The starting design was a 121-residue nanobody (VHH) that could not be placed with confidence anywhere on its target, a YqbF C-terminal domain-containing protein from Bacillaceae. All structures and binding effects described here were predicted by computation, and none was measured at the bench.

Target sequence: MPKVQYKSKEGALHIGGGHFFYPNDPVEVSVEEKEQLLADYGEYLEEVLTPELHTKATLKKLNKEQQEAIIAQFDGDPVTPRNEEERITLILDLQEKKAAE

Starting nanobody: QVQLQESGGGLVQAGGSLRLSCAASGTLFNIVVEGWYRQAPGKEREFVAAITSNGKTNYADSVKGRFTISRDNAKNTVYLQMNSLKPEDTAVYYCAVLKQAPGTGDLTMYWGQGTQVTVSS

Predicted complex (target, then binder):
Amino acid sequence: MPKVQYKSKEGALHIGGGHFFYPNDPVEVSVEEKEQLLADYGEYLEEVLTPELHTKATLKKLNKEQQEAIIAQFDGDPVTPRNEEERITLILDLQEKKAAE
Amino acid sequence: QVQLQESGGGLVQAGGSLRLSCAASGTLFNIVVEGWYRQAPGKEREFVAAITSNGKTNYADSVKGRFTISRDNAKNTVYLQMNSLKPEDTAVYYCAVLKQAPGTGDLTMYWGQGTQVTVSS
Repeated sequence: MPKVQYKSKEGALHIGGGHFFYPNDPVEVSVEEKEQLLADYGEYLEEVLTPELHTKATLKKLNKEQQEAIIAQFDGDPVTPRNEEERITLILDLQEKKAAE
Repeated sequence: QVQLQESGGGLVQAGGSLRLSCAASGTLFNIVVEGWYRQAPGKEREFVAAITSNGKTNYADSVKGRFTISRDNAKNTVYLQMNSLKPEDTAVYYCAVLKQAPGTGDLTMYWGQGTQVTVSS
């Protein structure tokens, strides 16, 4: 589910009805709630983007071009791998390196 | 939904230059990578160049130093400047974008219709 939090490092947004947003405190909301909150309070709120990690299983469901685009997203070289296994391995390695940073 | 329209293809002599454009329209949020692929008759579609949302670029070895990808965010347009063209560059060139949904991480890839580039020797 999407998450929304208060945009600034200090302060808070209290909008009534028990709705409280604090810095660095993401709140899970529905897609519809996210769109409404950002439309109404986008000056004070931001969406927290935490994409799910790829696994070998999820990557095998993707085609070659999708796998190549992910490699580029992680600043890898999309043409170095010779086959699907090498593409998947490269994605997992790049993802692990990004998580360690 | 994203709609992509390529332009700028054509016939050029070896050693010449072309500039391809890819205009994007529709729902343009959460695009994480934009790029170019090409497909010659009887061959698989192959990667040419990509640019990430933070401006990092990647190129196929066969085009490095000759092709340059760039983006104009005000126009929602990605360009491929192709210099020192060779007959081997003859192909249909496709613009592509990758969107990644926030939260779930779901990936969707969108393609343009393609533009023909023909390099005569």

Residues are numbered sequentially along each chain, not by an antibody scheme. Each candidate was made from, and compared with, the best design so far, called the working design.

Histidine in place of Asn58, in the binder's CDR2, was predicted to boost binding, and this candidate became the working design. The nanobody now had a defined pose, with His58 resting against target Ala72, Asp75 and Pro78 and hydrogen bonding to the backbone of target Gly76. A flat ring with polar nitrogens probably suited this spot, where a helix gave way to a loop, because it could both cover the surface and pair with exposed backbone.

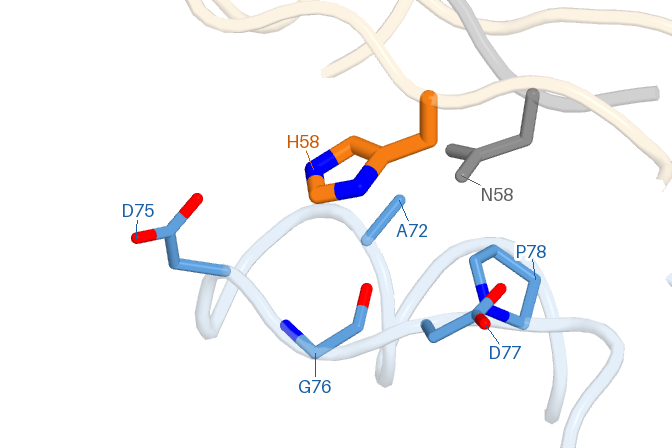
Histidine in place of Asn58, with the old side chain gray, the new one orange, and target Ala72, Asp75, Gly76, Asp77 and Pro78 blue. These views use one predicted model apiece and draw its polar contacts as dashes; the description keeps to bonds found in a majority of the models.

Isoleucine in place of Tyr59, next along CDR2, ranked about the same and was not kept. The tyrosine had only brushed target Asp77 and Val79, and isoleucine made no lasting contact, so little packing was at stake. Binder Asp61 also came near the similarly charged target Asp77, with no evident net cost.

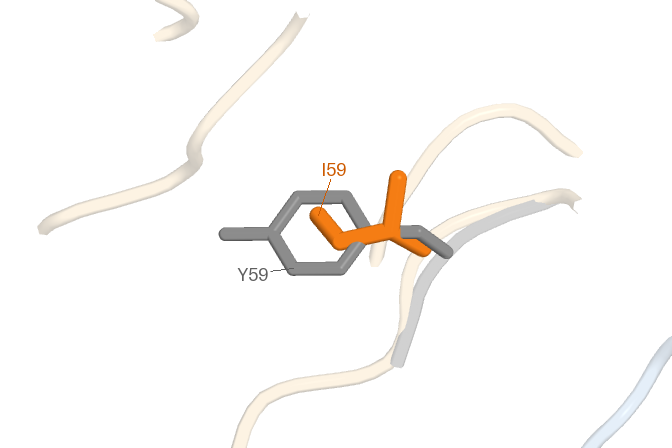
Isoleucine in place of Tyr59, with the earlier binder laid onto the new pose and no target residue near enough to draw.

With histidine in place of Pro102 in CDR3, the modelled interaction was essentially unchanged, and proline stayed. It had lain against target Glu47, whereas histidine found no regular partner, which suggested that this contact contributed little.

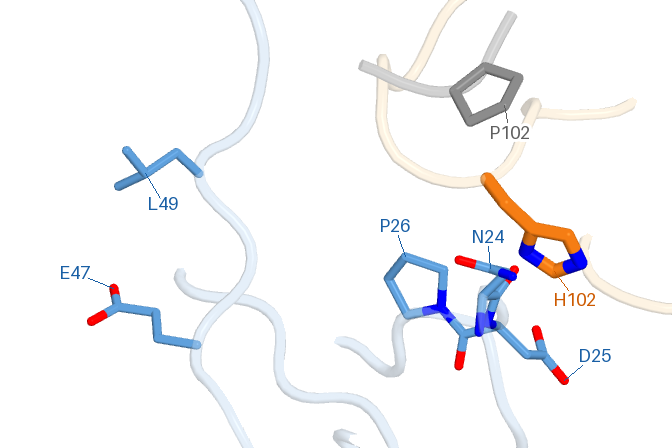
Histidine in place of Pro102, shown with target Asn24, Asp25, Pro26, Glu47 and Leu49.

One candidate combined phenylalanine in place of His58 in CDR2 with tyrosine in place of Thr104 and serine in place of Met109 in CDR3. It was inferior by the score and was dropped. No reliable pose remained, where previously His58 had held its hydrogen bond, Thr104 had grazed target Glu52, and Met109 had covered target Glu65, Gln66 and Ala69. A phenyl ring cannot form that bond, and serine offers much less surface than methionine, but the loss could not be assigned to any one mutation.

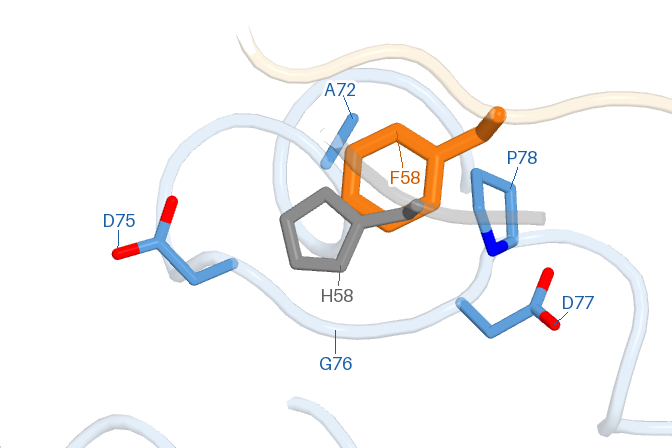
Phenylalanine in place of His58, shown with target Ala72 and Asp75 through Pro78.

Threonine in place of Gln100, in CDR3, left predicted binding about level and was not adopted. Glutamine had leaned on target Leu49 and Pro51, while the shorter threonine scarcely reached Leu49. That packing appeared dispensable.

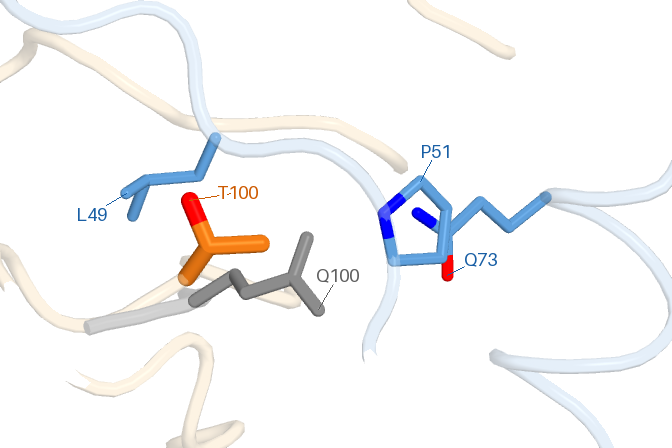
Threonine in place of Gln100, with target Leu49, Pro51 and Gln73.

The modelled interaction got weaker with asparagine in place of Met109, so the working design kept its methionine. This CDR3 side chain had stretched across Glu65, Gln66 and Ala69 of a target helix, and without it the nanobody's placement became uncertain. A long, flexible, nonpolar chain can fit against alanine and the carbon stems of polar residues, which short, polar asparagine probably could not. The earlier candidate with serine here was consistent with that reading.

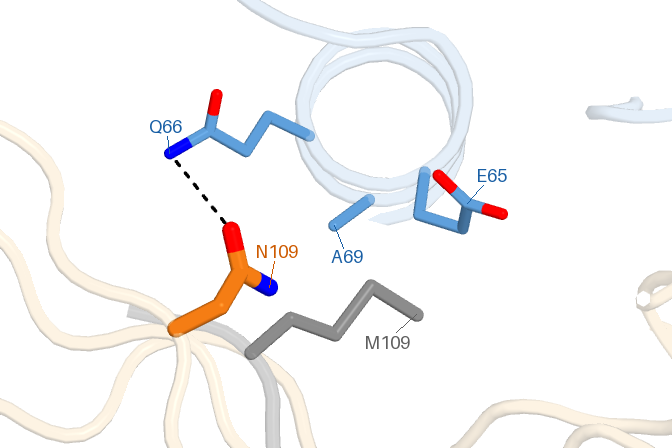
Asparagine in place of Met109, with target Glu65, Gln66 and Ala69.

Proline in place of Asn30 and isoleucine in place of Val32, both in CDR1, came together with tryptophan in place of Tyr59 in CDR2. The candidate ranked worse and was set aside. Asn30 had met target Leu49, Val32 had met target Gln73, and Tyr59 had skimmed target Asp77 and Val79, but the new complex had no dependable arrangement. Proline may have constrained the loop, or the larger side chains may have fitted poorly; their effects were not separated.

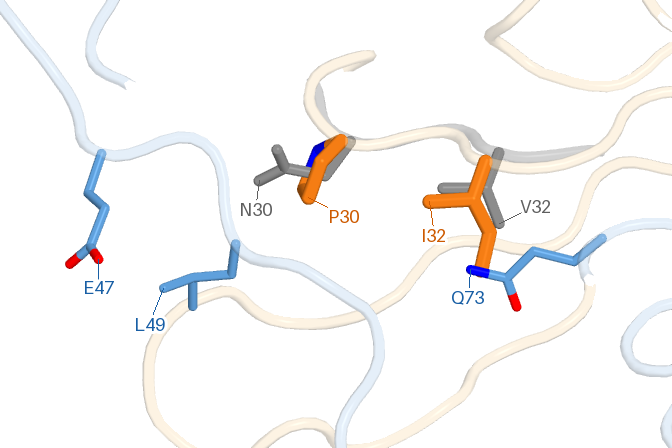
Isoleucine in place of Val32 and proline in place of Asn30, with target Glu47, Leu49 and Gln73.

Serine in place of Gly103, in CDR3, was roughly equal by the score, and glycine was retained. The pose shifted, and a faint touch on target Glu47 became a faint touch on target Leu49, so the added side chain gained no real packing.

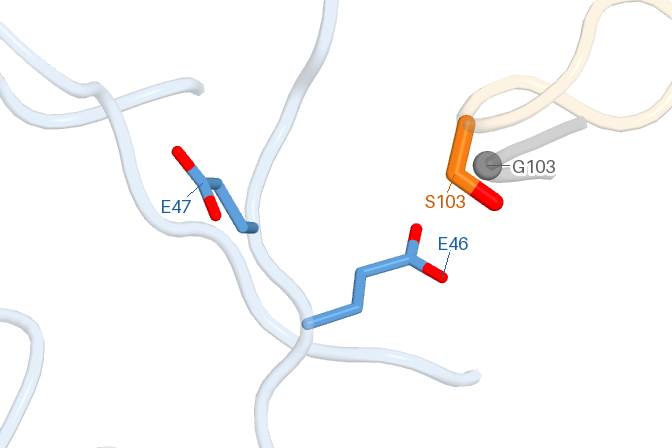
Serine in place of Gly103, with target Glu46 and Glu47 and the earlier binder laid onto the new pose.

Methionine in place of Thr52, in CDR2, was predicted to diminish binding and was discarded. Threonine had only just reached target Ala72, yet with methionine the nanobody lost its well-defined pose. There may have been too little room beside the target helix for so long a side chain.

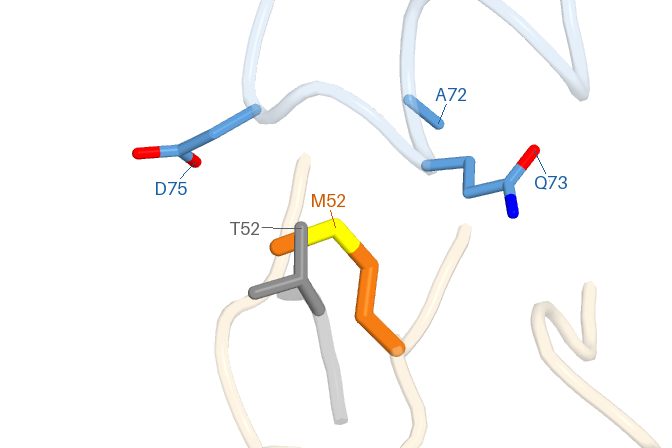
Methionine in place of Thr52, with target Ala72, Gln73 and Asp75.

The next candidate carried isoleucine in place of Leu28 in CDR1, valine in place of Thr52 in CDR2, and arginine in place of Lys99 in CDR3. It was superior by the score, and all three mutations entered the working design. Binder positions 28 and 99 made no consistent target contact before or after. Val52, however, sat against target Ala72, which threonine had merely grazed, and binder Asn54 gained a hydrogen bond to target Asp75. Valine has threonine's shape with a methyl for the hydroxyl, a plausible match for alanine, although it was never tested alone and could not be given the credit.

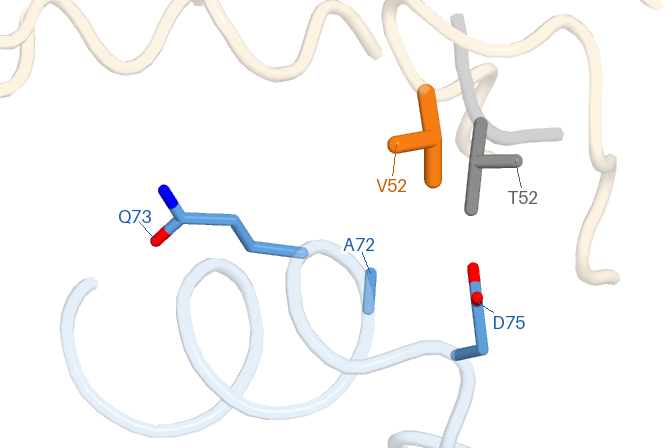
Valine in place of Thr52, with target Ala72, Gln73 and Asp75.

Histidine in place of Thr104, in CDR3, made no clear difference to the ranking and was not carried forward. Both residues made only glancing contact with target Glu52. Binder Asn54 lost its hydrogen bond to target Asp75 and binder Asp61 approached target Asp77, apparently without much net penalty.

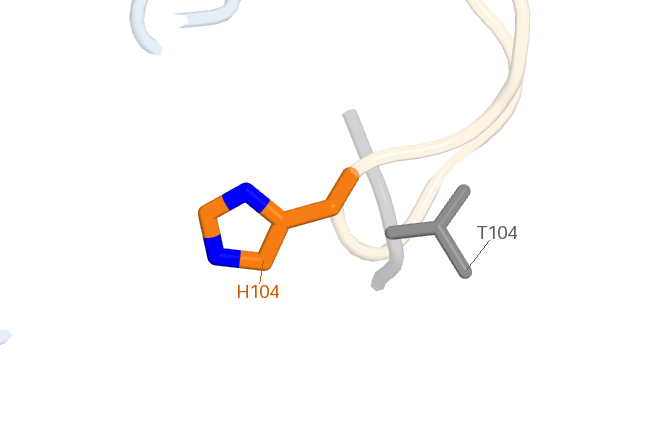
Histidine in place of Thr104, with no target residue near enough to draw.

Asparagine in place of His58 restored the starting residue in CDR2. The modelled interaction got weaker, and histidine stayed. Asparagine still met target Ala72 and Pro78 and bonded to the Gly76 backbone, but no longer lay against target Asp75. Binder Asn54 also lost its bond to that aspartate, and binder Leu98 came away from target Ile70. Since the backbone bond survived, histidine's advantage probably lay in the broader coverage of its ring.

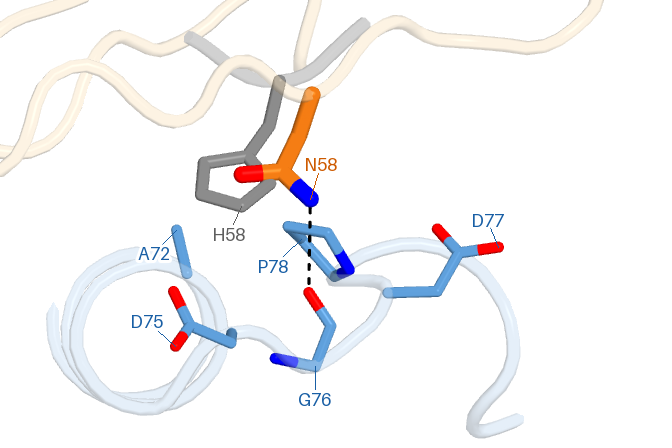
Asparagine in place of His58, with target Ala72 and Asp75 through Pro78.

Leucine in place of Gly105, in CDR3, was predicted to boost binding greatly and joined the working design. Glycine had hardly touched target Glu52. Leucine nestled against target Glu52, Leu53, His54 and Thr58, and its backbone hydrogen bonded to Glu52, while binder Gly103 gained a backbone-to-backbone bond with the same residue. The branched, nonpolar side chain probably anchored CDR3 on this target loop and helped the backbones pair. That seemed to outweigh the contacts lost between binder Leu98 and target Ile70, and between binder Met109 and target Ala69.

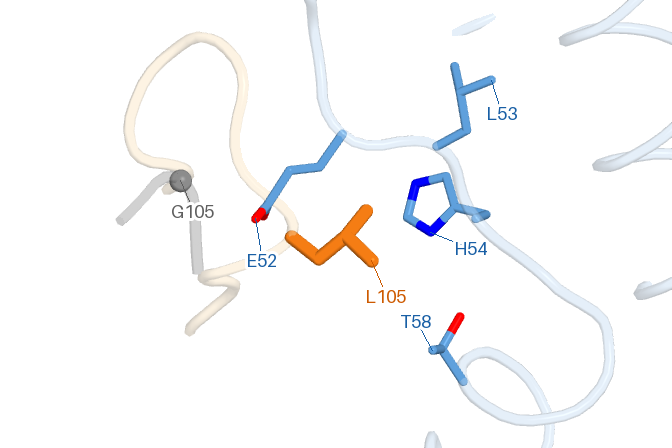
Leucine in place of Gly105, with target Glu52, Leu53, His54 and Thr58 and the earlier binder laid onto the new pose.

A candidate with serine in place of Phe29, in CDR1, ranked level with the working design and did not replace it. Neither side chain engaged the target steadily, which probably explained why removing a large ring mattered so little.

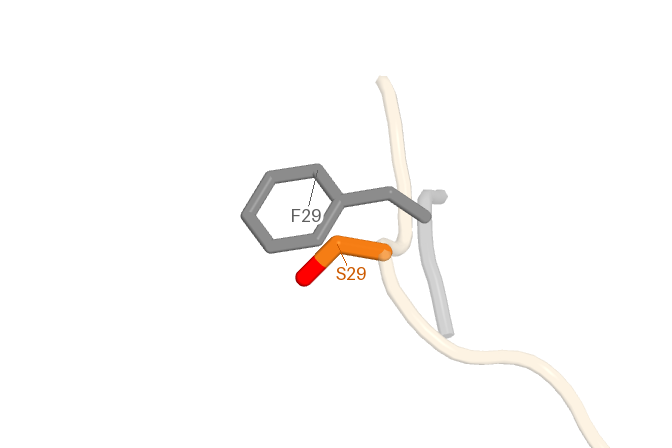
Serine in place of Phe29, with no target residue near enough to draw.

Leucine in place of Val52 in CDR2 was combined with histidine in place of Thr104 and tyrosine in place of Leu105 in CDR3. This candidate ranked far worse and was rejected. Neither His104 nor Tyr105 held on to the target, and binder Gly103 lost its backbone bond to target Glu52. Leu52 reached target Asp75 as well as Ala72, while binder His58 left Ala72 and gained a hydrogen bond to Asp75. New contacts from binder Val33 to target Ala72 and binder Leu98 to target Gln73 did not compensate. The release of the target loop was the likeliest cause, perhaps because a rigid tyrosine ring could not sit where leucine had, but tyrosine was not tested alone.

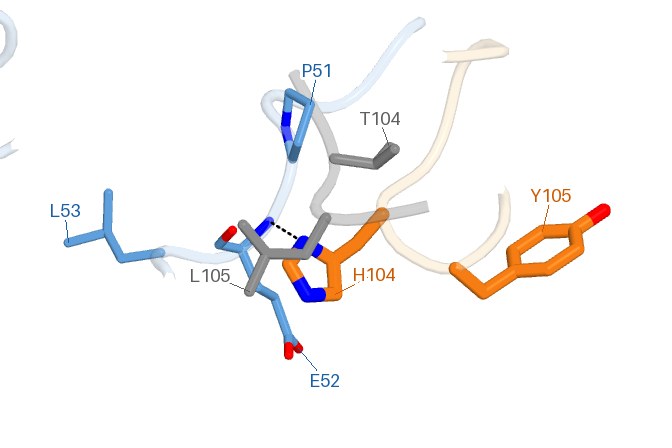
Tyrosine in place of Leu105 and histidine in place of Thr104, with target Pro51, Glu52 and Leu53 and the earlier binder laid onto the new pose.

Tyrosine in place of Leu98, in CDR3, was inferior by the score, so leucine remained. Both side chains rested on target Ala69, but with tyrosine the backbone of binder Arg45, in the framework, lost its hydrogen bond to target Lys64. The bulkier ring may have nudged the framework away from the helix while finding no extra partner.

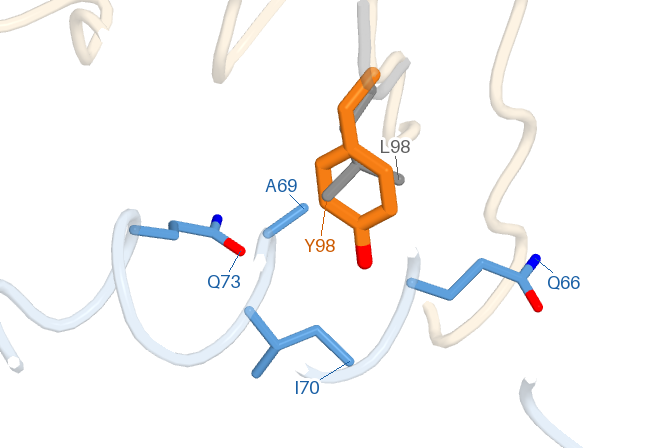
Tyrosine in place of Leu98, with target Gln66, Ala69, Ile70 and Gln73.

The best design overall carried isoleucine in place of Leu28, valine in place of Thr52, histidine in place of Asn58, arginine in place of Lys99 and leucine in place of Gly105. It ranked far better than the start, and its interface was predicted with moderate confidence.

Final nanobody: QVQLQESGGGLVQAGGSLRLSCAASGTIFNIVVEGWYRQAPGKEREFVAAIVSNGKTHYADSVKGRFTISRDNAKNTVYLQMNSLKPEDTAVYYCAVLRQAPGTLDLTMYWGQGTQVTVSS

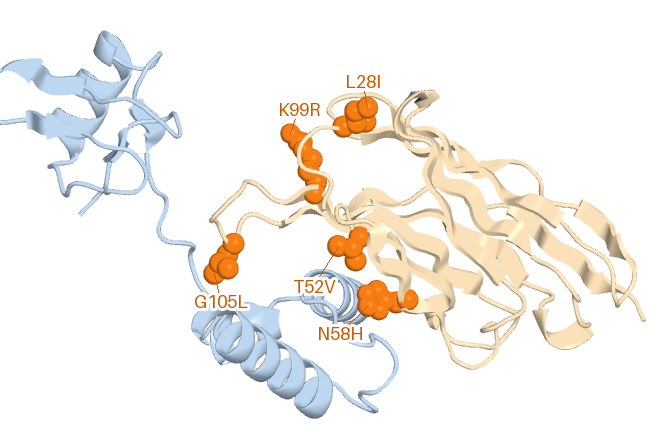
The whole final complex, with the target pale blue, the binder pale orange and the side chains that differ from the start as orange spheres.

The predictions favored a binder that covered the target helix from Lys64 to Gln73 and held a loop on either side. For the loop at target Glu52 to His54, they favored a branched aliphatic side chain, leucine, at binder position 105, with backbone hydrogen bonds from positions 103 and 105. For target Ala72 to Pro78, they favored histidine's polar ring at binder position 58 and were compatible with compact valine at 52. Along the helix, they preferred the nonpolar Leu98 and Met109 of the binder. Salt bridges from binder Glu44, Arg45 and Lys56 to target Lys64, Glu65 and Asp75, respectively, also featured in the model but were not probed.

The changes to avoid, by these predictions, were glycine at binder position 105, asparagine at 58, a short polar residue at 109, a long side chain at 52 and a bulky aromatic at 98. Tyrosine at 105 and phenylalanine at 58 were also suspect, though seen only alongside other mutations.